# Designing a minibinder against a DUF2325 domain-containing protein: a substitution-by-substitution review

The target is a DUF2325 domain-containing protein from unclassified Clostridium, and the sequence shown may be one domain of it. The binder is a 93-residue minibinder. Structures and outcomes alike are computed, not measured: each verdict reflects how a structure prediction model rates the variant's interface, and real binding is unknown.

Target sequence: MKKAIVAKRITIVGGNENWVKKLRQEFLNWKFVSASVSSAVDNMSILKAERVILFTDTLGHSNYYKFMQTIQSHHIPFSFLHGVNIERNIIQIYDDIFENK

Starting binder sequence: GIEELIKLAKKALIEGMKGTGLVSPEAILKSPVTEILVEYDKNGNPKALIIYLEIDGEEYIALVAVDKEENKIPIFVVYRNAIVASKTFPIKQ

In silico complex, binder last:
Amino acid sequence: MKKAIVAKRITIVGGNENWVKKLRQEFLNWKFVSASVSSAVDNMSILKAERVILFTDTLGHSNYYKFMQTIQSHHIPFSFLHGVNIERNIIQIYDDIFENK
Amino acid sequence: GIEELIKLAKKALIEGMKGTGLVSPEAILKSPVTEILVEYDKNGNPKALIIYLEIDGEEYIALVAVDKEENKIPIFVVYRNAIVASKTFPIKQ
């Protein structure tokens, strides 16, 4: 599963610090965006993504609506994920990309 | 407050699902909030919400933000990784 998605352009929004650190080490093509910072670089990461993953564990941050506006206007595929199990999250990302959920 | 923002999210969902036949306005209005995540500003006012609704056994997720700079309340409702409603309301005094 990891090999199938390692080359994909995935943008991760939010997430637990420990997960993000582990994901950065394994998925060098992925982009990681903080839910608390909005910038032109972050918008480009979303626009170029094959799929945007939004972690809902970040409490109701106001920047999420701006990311959703970009996703909606450009029809970018996205998934909401939650929870702390990195292996289950990787399986879900794979399923969302390849099983059209 | 929070209760009014929940009502706006339900209003947005009713408008977005109108004519789809998937959910009724009555089911949406009566739907319980199963979880809510609230971010507050420094004055203790709600700034952003993630609202989980259960409608007919299915999970809907509403994203609500209060943008005081642009005087608007943008709302998105998500069902099964798709935006099913999107509406922006003005902030009332």

The target site has two characters. One part is a helix surface carrying Y64, Y65, M68, Q69 and Q72, beside strand residues F78, S79 and F80; it is largely aromatic and greasy, with glutamines at its edge. The other is a set of loops, T56 to N63 plus H82, which is more polar and exposes backbone. The binder meets the site mainly with a β-sheet. In the starting design, F76, I83, L63 and V78 cover the greasy part, P74 and A65 sit against Y65, and E39, A48 and Y52 face the loops. Each mutant below is compared with the best design so far.

1. The first mutant carries E to A at position 39, on the binder's first strand. Given this substitution, the model would expect binding that is severely diminished. In the starting design, E39 lies against target residues G60 and H61, and its side chain hydrogen-bonds to the backbone of H61 and S62. The mutant's interface is not predicted reliably enough to read new contacts. A likely reason is that alanine has no polar group with which to replace those hydrogen bonds. E39 stays.

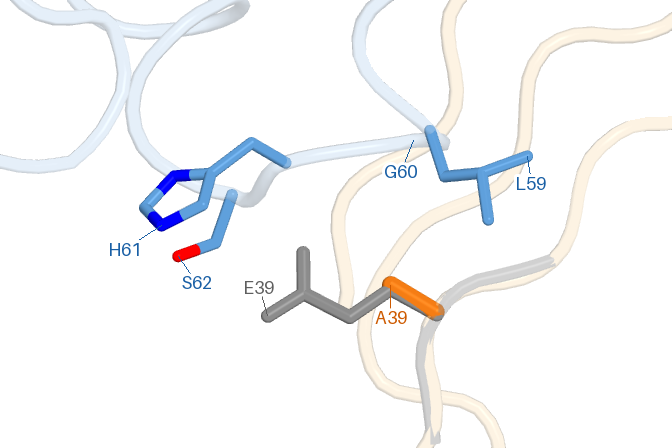
E39A, modelled on the earlier design's pose, with the old side chain gray, the new one orange and target residues L59, G60, H61 and S62 blue. These views use one predicted model apiece and draw its polar contacts as dashes; some don't hold up in repeat predictions, and the text doesn't count them.

2. This mutant combines L to H at position 37, on strand 1, with K to Y at position 47, on strand 2. Predicted outcome of the pair: it leaves the complex with the target essentially unchanged. L37 only grazes the target's T56, and H37 makes no lasting contact. K47 sits against S62, and so does Y47. Little contact is at stake at either position, which probably explains the result. Neither substitution is kept.

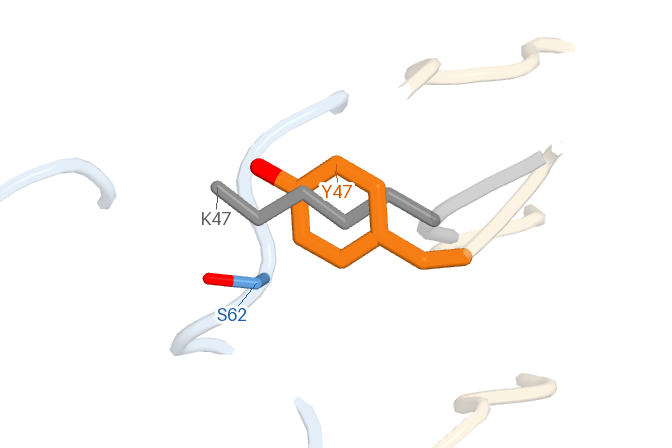
K47Y beside target residue S62.

3. Here L to I at position 37 joins N to Y at position 81, in a binder loop. The predicted interaction between the target and this double mutant suffers badly. N81 touches S79 and its side chain hydrogen-bonds to the backbone of F80, whereas L37 has only slight contact with T56. The mutant's own contacts cannot be read with confidence. Loss of the asparagine's hydrogen bond is a plausible cause, but the pair does not separate the two effects. Both original residues remain.

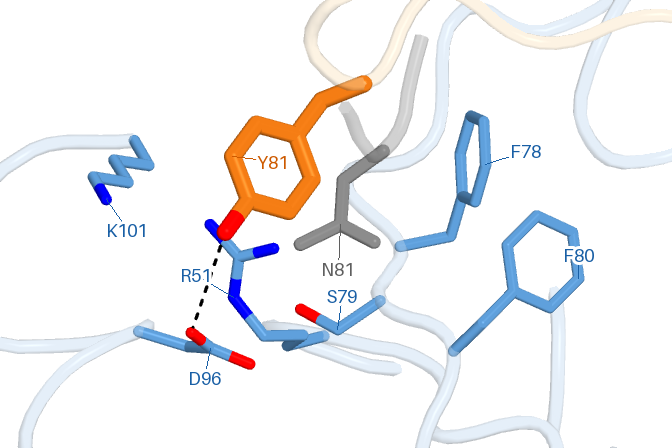
N81Y, with target residues R51, F78, S79, F80, D96 and K101.

4. It is the P to L variant at position 74, on strand 4, whose binding to the target is assessed here, and that binding is predicted to be much weaker than that of the best design so far. P74 rests against the target's Y65. Leucine is also greasy, so loss of hydrophobic character does not explain the drop; the change of shape may matter, but the unreliable pose leaves this open. P74 is retained.

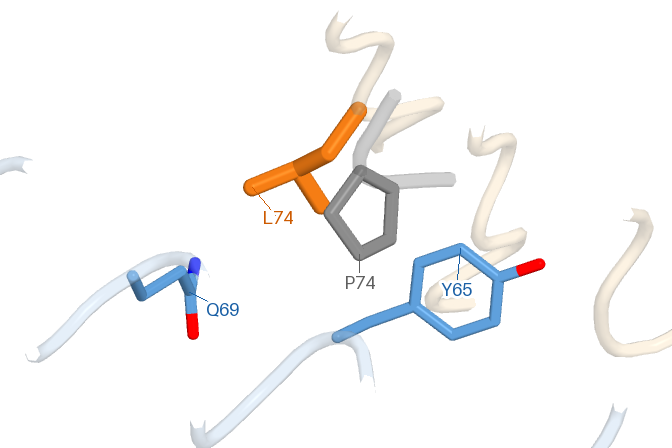
P74L, with target residues Y65 and Q69.

5. Two substitutions come together: E to R at position 35, on strand 1, and I to F at position 50, on strand 2. Given both, the model would expect binding that is improved. E35 has no lasting contact, while R35 lightly touches T56, D57 and H82. I50 barely meets T56; F50 sits against T56, H61 and Y64. L37 also gains contact with D57. The larger aromatic side chain probably helps by covering more of the target, though the arginine's share is not isolated. Both substitutions are carried forward.

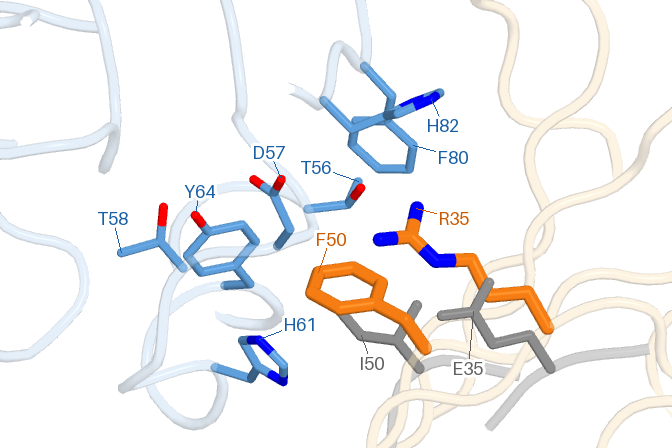
I50F and E35R, with target residues T56, D57, T58, H61, Y64, F80 and H82.

6. The next mutant has F to I at position 76, on strand 4. Predicted outcome of this substitution: it strongly destabilizes the complex with the target. F76 spans Y65, M68, Q69 and Q72, but I76 reaches only Y65 and M68. A48 gains contact with S62, while L37 loses D57 and D67 loses its hydrogen bond to Y65. Isoleucine is smaller and not aromatic, so it likely covers this surface less well. F76 stays.

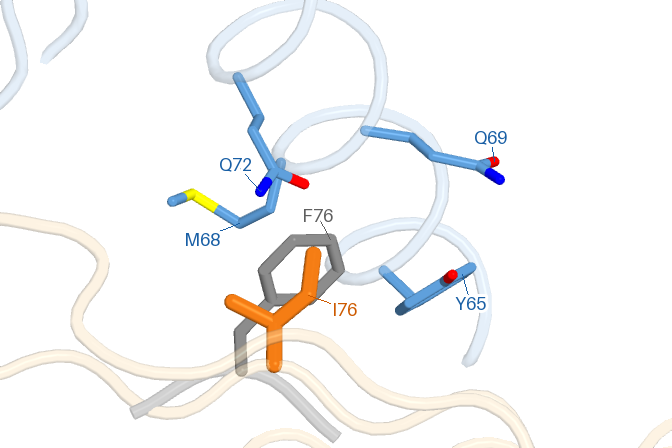
F76I, with target residues Y65, M68, Q69 and Q72.

7. This mutant pairs L to K at position 37 with F to I at position 50, which restores the starting residue there. The predicted interaction between the target and the double mutant suffers badly. L37 sits against D57, and F50 against T56, H61 and Y64; neither replacement has a pose firm enough to interpret. Losing the aromatic surface of F50 may contribute, and lysine's charge opposite D57 evidently does not rescue the pair. The two effects remain entangled, and L37 and F50 are kept.

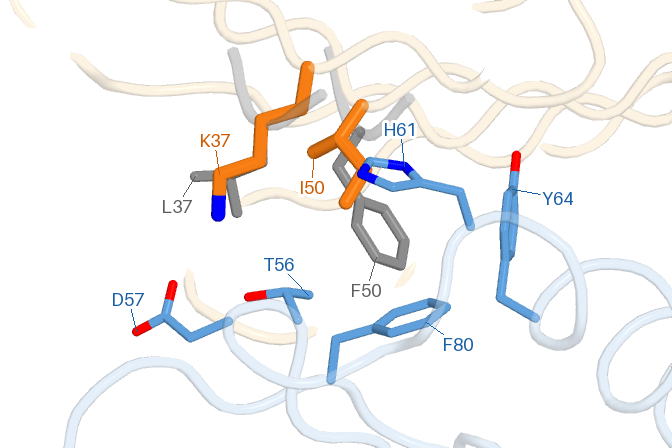
F50I and L37K, with target residues T56, D57, H61, Y64 and F80.

8. It is the variant with P to G at position 74 and S to A at position 86, on strand 5, whose binding to the target is assessed here, and that binding is predicted to be much weaker than that of the best design so far. P74 contacts Y65, whereas S86 only skims Q72. No dependable contacts are available for the mutant. Glycine offers no side chain to set against Y65, a likely part of the loss, though the serine change is also present. Neither is adopted.

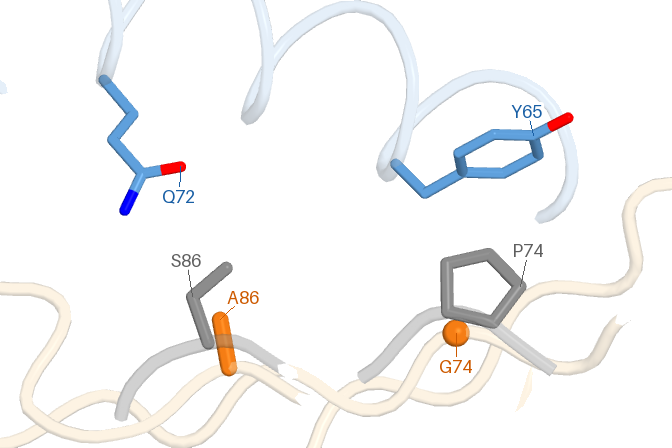
P74G and S86A, modelled on the earlier design's pose, with target residues Y65 and Q72.

9. The substitutions here are F to Y at position 50 and A to L at position 65, on strand 3. Given the two together, the model would expect binding that is greatly diminished. F50 lies against T56, H61 and Y64, and A65 against Y65. Tyrosine keeps the aromatic ring but adds a polar hydroxyl; leucine is bulkier than alanine. Either could fit poorly, and the uncertain pose does not tell them apart. F50 and A65 remain.

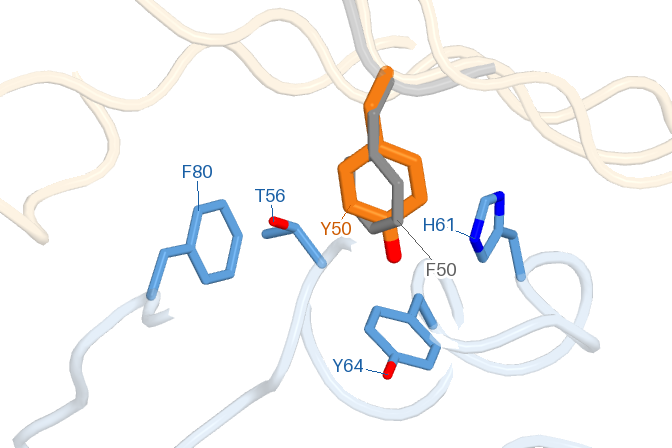
F50Y, modelled on the earlier design's pose, with target residues T56, H61, Y64 and F80.

10. A to G at position 48, on strand 2, is combined with F to S at position 76. Predicted outcome of the pair: it strongly destabilizes the complex with the target. A48 sits against H61, and G48 merely grazes H61 and S62. F76 covers Y65, M68, Q69 and Q72, while S76 holds none of them steadily. Contacts from L37 to D57 and from L63 to Y64 also disappear. Replacing a large aromatic side chain with a small polar one probably strips cover from the greasy patch. Both changes are dropped.

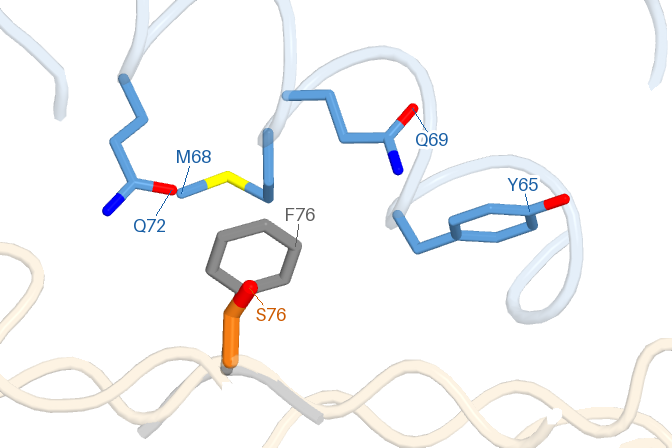
F76S, with target residues Y65, M68, Q69 and Q72.

11. This mutant carries P to G at position 74 and F to H at position 76. The predicted interaction between the target and the double mutant suffers. G74 only lightly touches Y65, where P74 had fuller contact. H76 still meets Y65, M68 and Q69 but loses Q72, and D67 loses its hydrogen bond to Y65. Histidine is aromatic but more polar than phenylalanine, so it may suit this greasy surface less well; the glycine is a second possible cause. P74 and F76 stay.

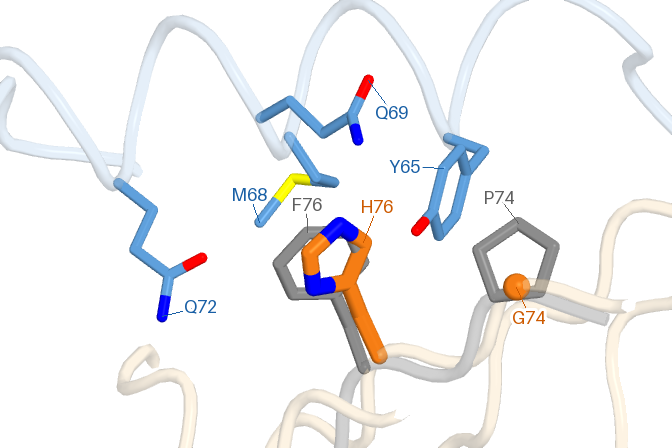
F76H and P74G, with target residues Y65, M68, Q69 and Q72.

12. It is the variant with L to F at position 63, on strand 3, and F to I at position 76 whose binding to the target is assessed here, and that binding is predicted to be much weaker than that of the best design so far. F63 touches Y64 and Y65, where L63 touched Y64 and M68. I76 keeps only M68 of the four residues F76 covers, and L37 loses D57. The added aromatic at 63 does not make up for the one removed at 76. Neither change is kept.

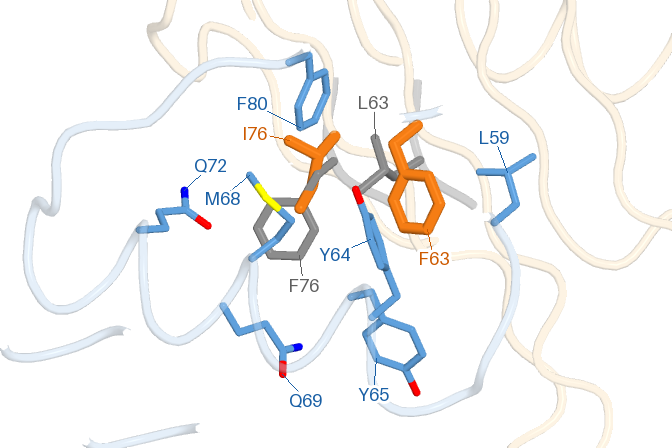
L63F and F76I, with target residues L59, Y64, Y65, M68, Q69, Q72 and F80.

13. F to D at position 76 comes with A to M at position 82, on strand 5. Given these substitutions, the model would expect binding that is greatly diminished. F76 spans Y65, M68, Q69 and Q72, while A82 barely reaches F78; the mutant's contacts are too uncertain to read. A negative charge is likely a poor replacement for an aromatic against this patch, though the methionine may also contribute. F76 and A82 remain.

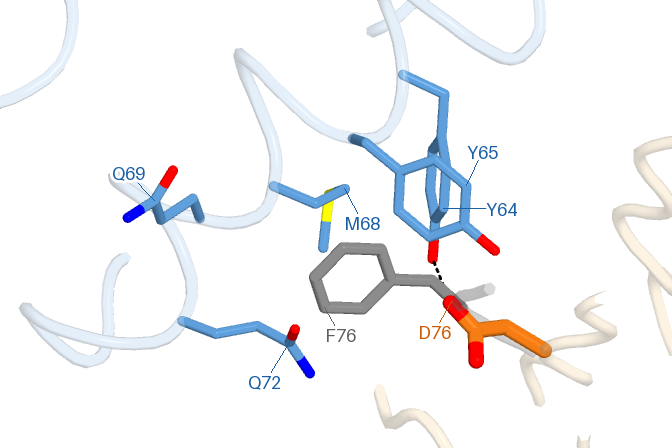
F76D, with target residues Y64, Y65, M68, Q69 and Q72.

14. A single substitution, A to Q at position 48, is tested next. Predicted outcome: it stabilizes the complex with the target. A48 touches H61; Q48 instead sits against Y64, hydrogen-bonds to S62 and reaches the backbone of Y64 with its side chain. R35 gains contact and a hydrogen bond with H82, and L37 gains T56, while E39 loses its hydrogen bond to the backbone of S62. Glutamine's longer, polar side chain probably suits the exposed polar groups here. Q48 is carried forward.

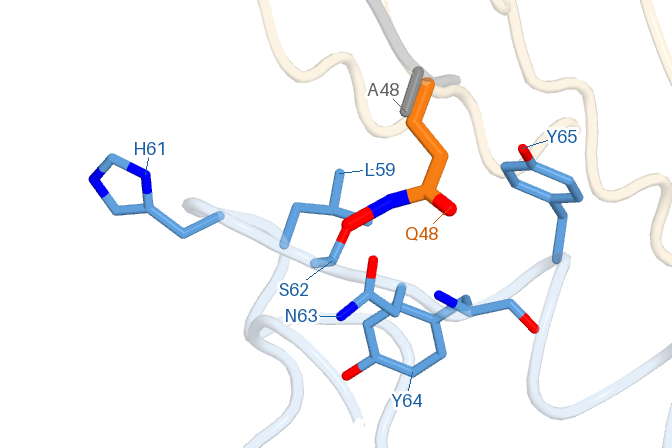
A48Q, with target residues L59, H61, S62, N63, Y64 and Y65.

15. L to N at position 37 is paired with K to P at position 92, in a loop near the binder's C-terminal end. The predicted interaction between the target and the double mutant benefits. L37 rests against T56 and D57; N37 keeps D57 and adds a side-chain hydrogen bond to the backbone of T56. Position 92 has no steady contact before or after. Q48 also gains the backbone of S62, and Y52 gains H82. Asparagine's polarity probably suits this loop, but any indirect effect of the proline is not isolated. Both substitutions are carried forward.

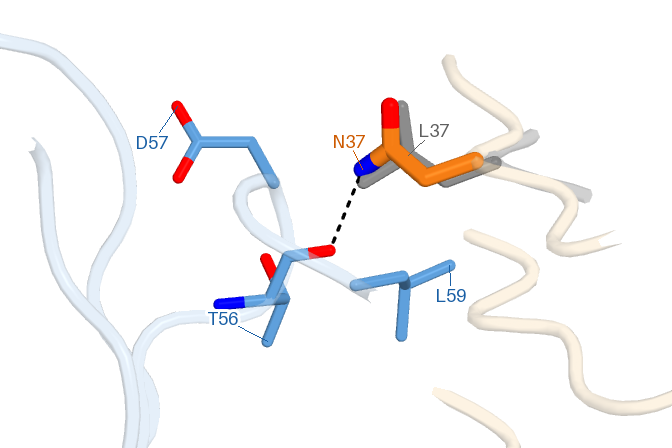
L37N, with target residues T56, D57 and L59.

16. This mutant has D to S at position 67, on strand 3, and A to R at position 82. It is this variant whose binding to the target is assessed here, and that binding is predicted to be about on par with that of the best design so far. D67 hydrogen-bonds to Y65, whereas S67 only brushes it. R82, like A82, has slight contact with F78. E70 gains a hydrogen bond to Y65 and N81 one to the backbone of F80, which may offset the loss. Neither substitution is adopted.

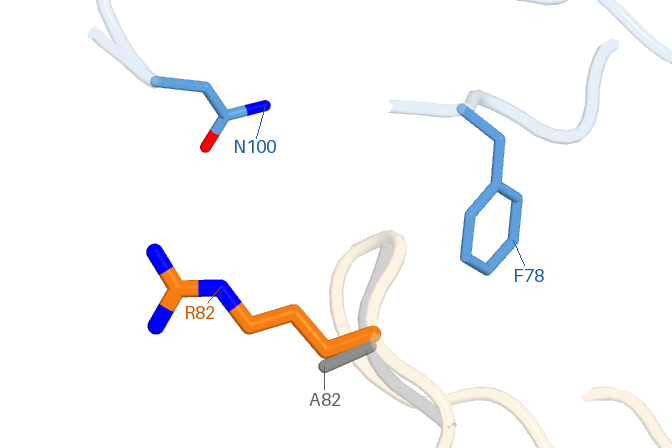
A82R, with target residues F78 and N100.

17. F to L at position 76 is combined with V to W at position 78, also on strand 4. Given both, the model would expect binding that is greatly diminished. F76 covers Y65, M68, Q69 and Q72, and V78 sits against F78 and F80. The mutant's pose is too unsure to show what replaces them. Leucine lacks the aromatic ring, and tryptophan is much larger than valine; either may be at fault. F76 and V78 stay.

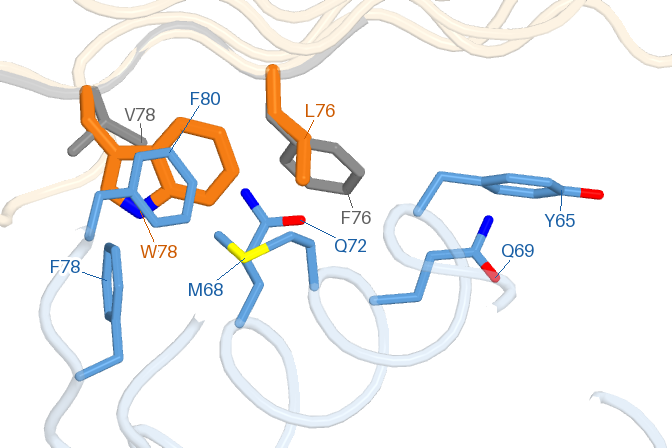
F76L and V78W, modelled on the earlier design's pose, with target residues Y65, M68, Q69, Q72, F78 and F80.

The overall best is therefore the mutant from paragraph 15, which carries E35R, L37N, A48Q, I50F and K92P. Its binding is predicted to be far stronger than that of the starting design, and its modelled interface is confident.

Final binder sequence: GIEELIKLAKKALIEGMKGTGLVSPEAILKSPVTRINVEYDKNGNPKQLFIYLEIDGEEYIALVAVDKEENKIPIFVVYRNAIVASKTFPIPQ

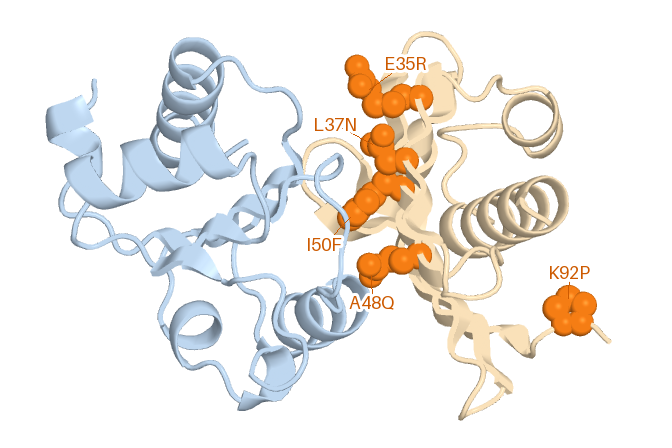
The whole final complex, with the target pale blue, the binder pale orange and the side chains that differ from the start shown as orange spheres.

What this target wants, as far as the predictions favor anything, is an aromatic and greasy center with a polar rim. Position 76 gives the clearest lesson: keep phenylalanine against Y65, M68, Q69 and Q72. Isoleucine alone is strongly disfavored, and serine, histidine, aspartate and leucine all appear in weaker mutants, though each alongside another change. Position 50 also appears to favor phenylalanine, although every test there included a second substitution. Keep P74 against Y65: leucine alone fares badly, and both pairs containing glycine are weaker.

Toward the loops, the predictions favor side chains that can hydrogen-bond. Q48 is the best supported, because it improves the design on its own. N37 and R35 fit the same pattern near T56, D57 and H82, but each arrived with a partner. E39 should not be cut to alanine, at least on the evidence of the starting design; in the final model it contacts L59 and G60 without the original hydrogen bonds. N81 is best left alone, with the caution that its tyrosine test was paired.

Positions 47, 67 and 82 look more forgiving, since Y47, S67 and R82 occur in mutants that hold level. The main things to avoid are shrinking or charging position 76, trimming P74, and assuming that extra bulk helps: the pairs containing L65, F63 or W78 are all predicted to be much weaker, even if none proves the larger residue is to blame.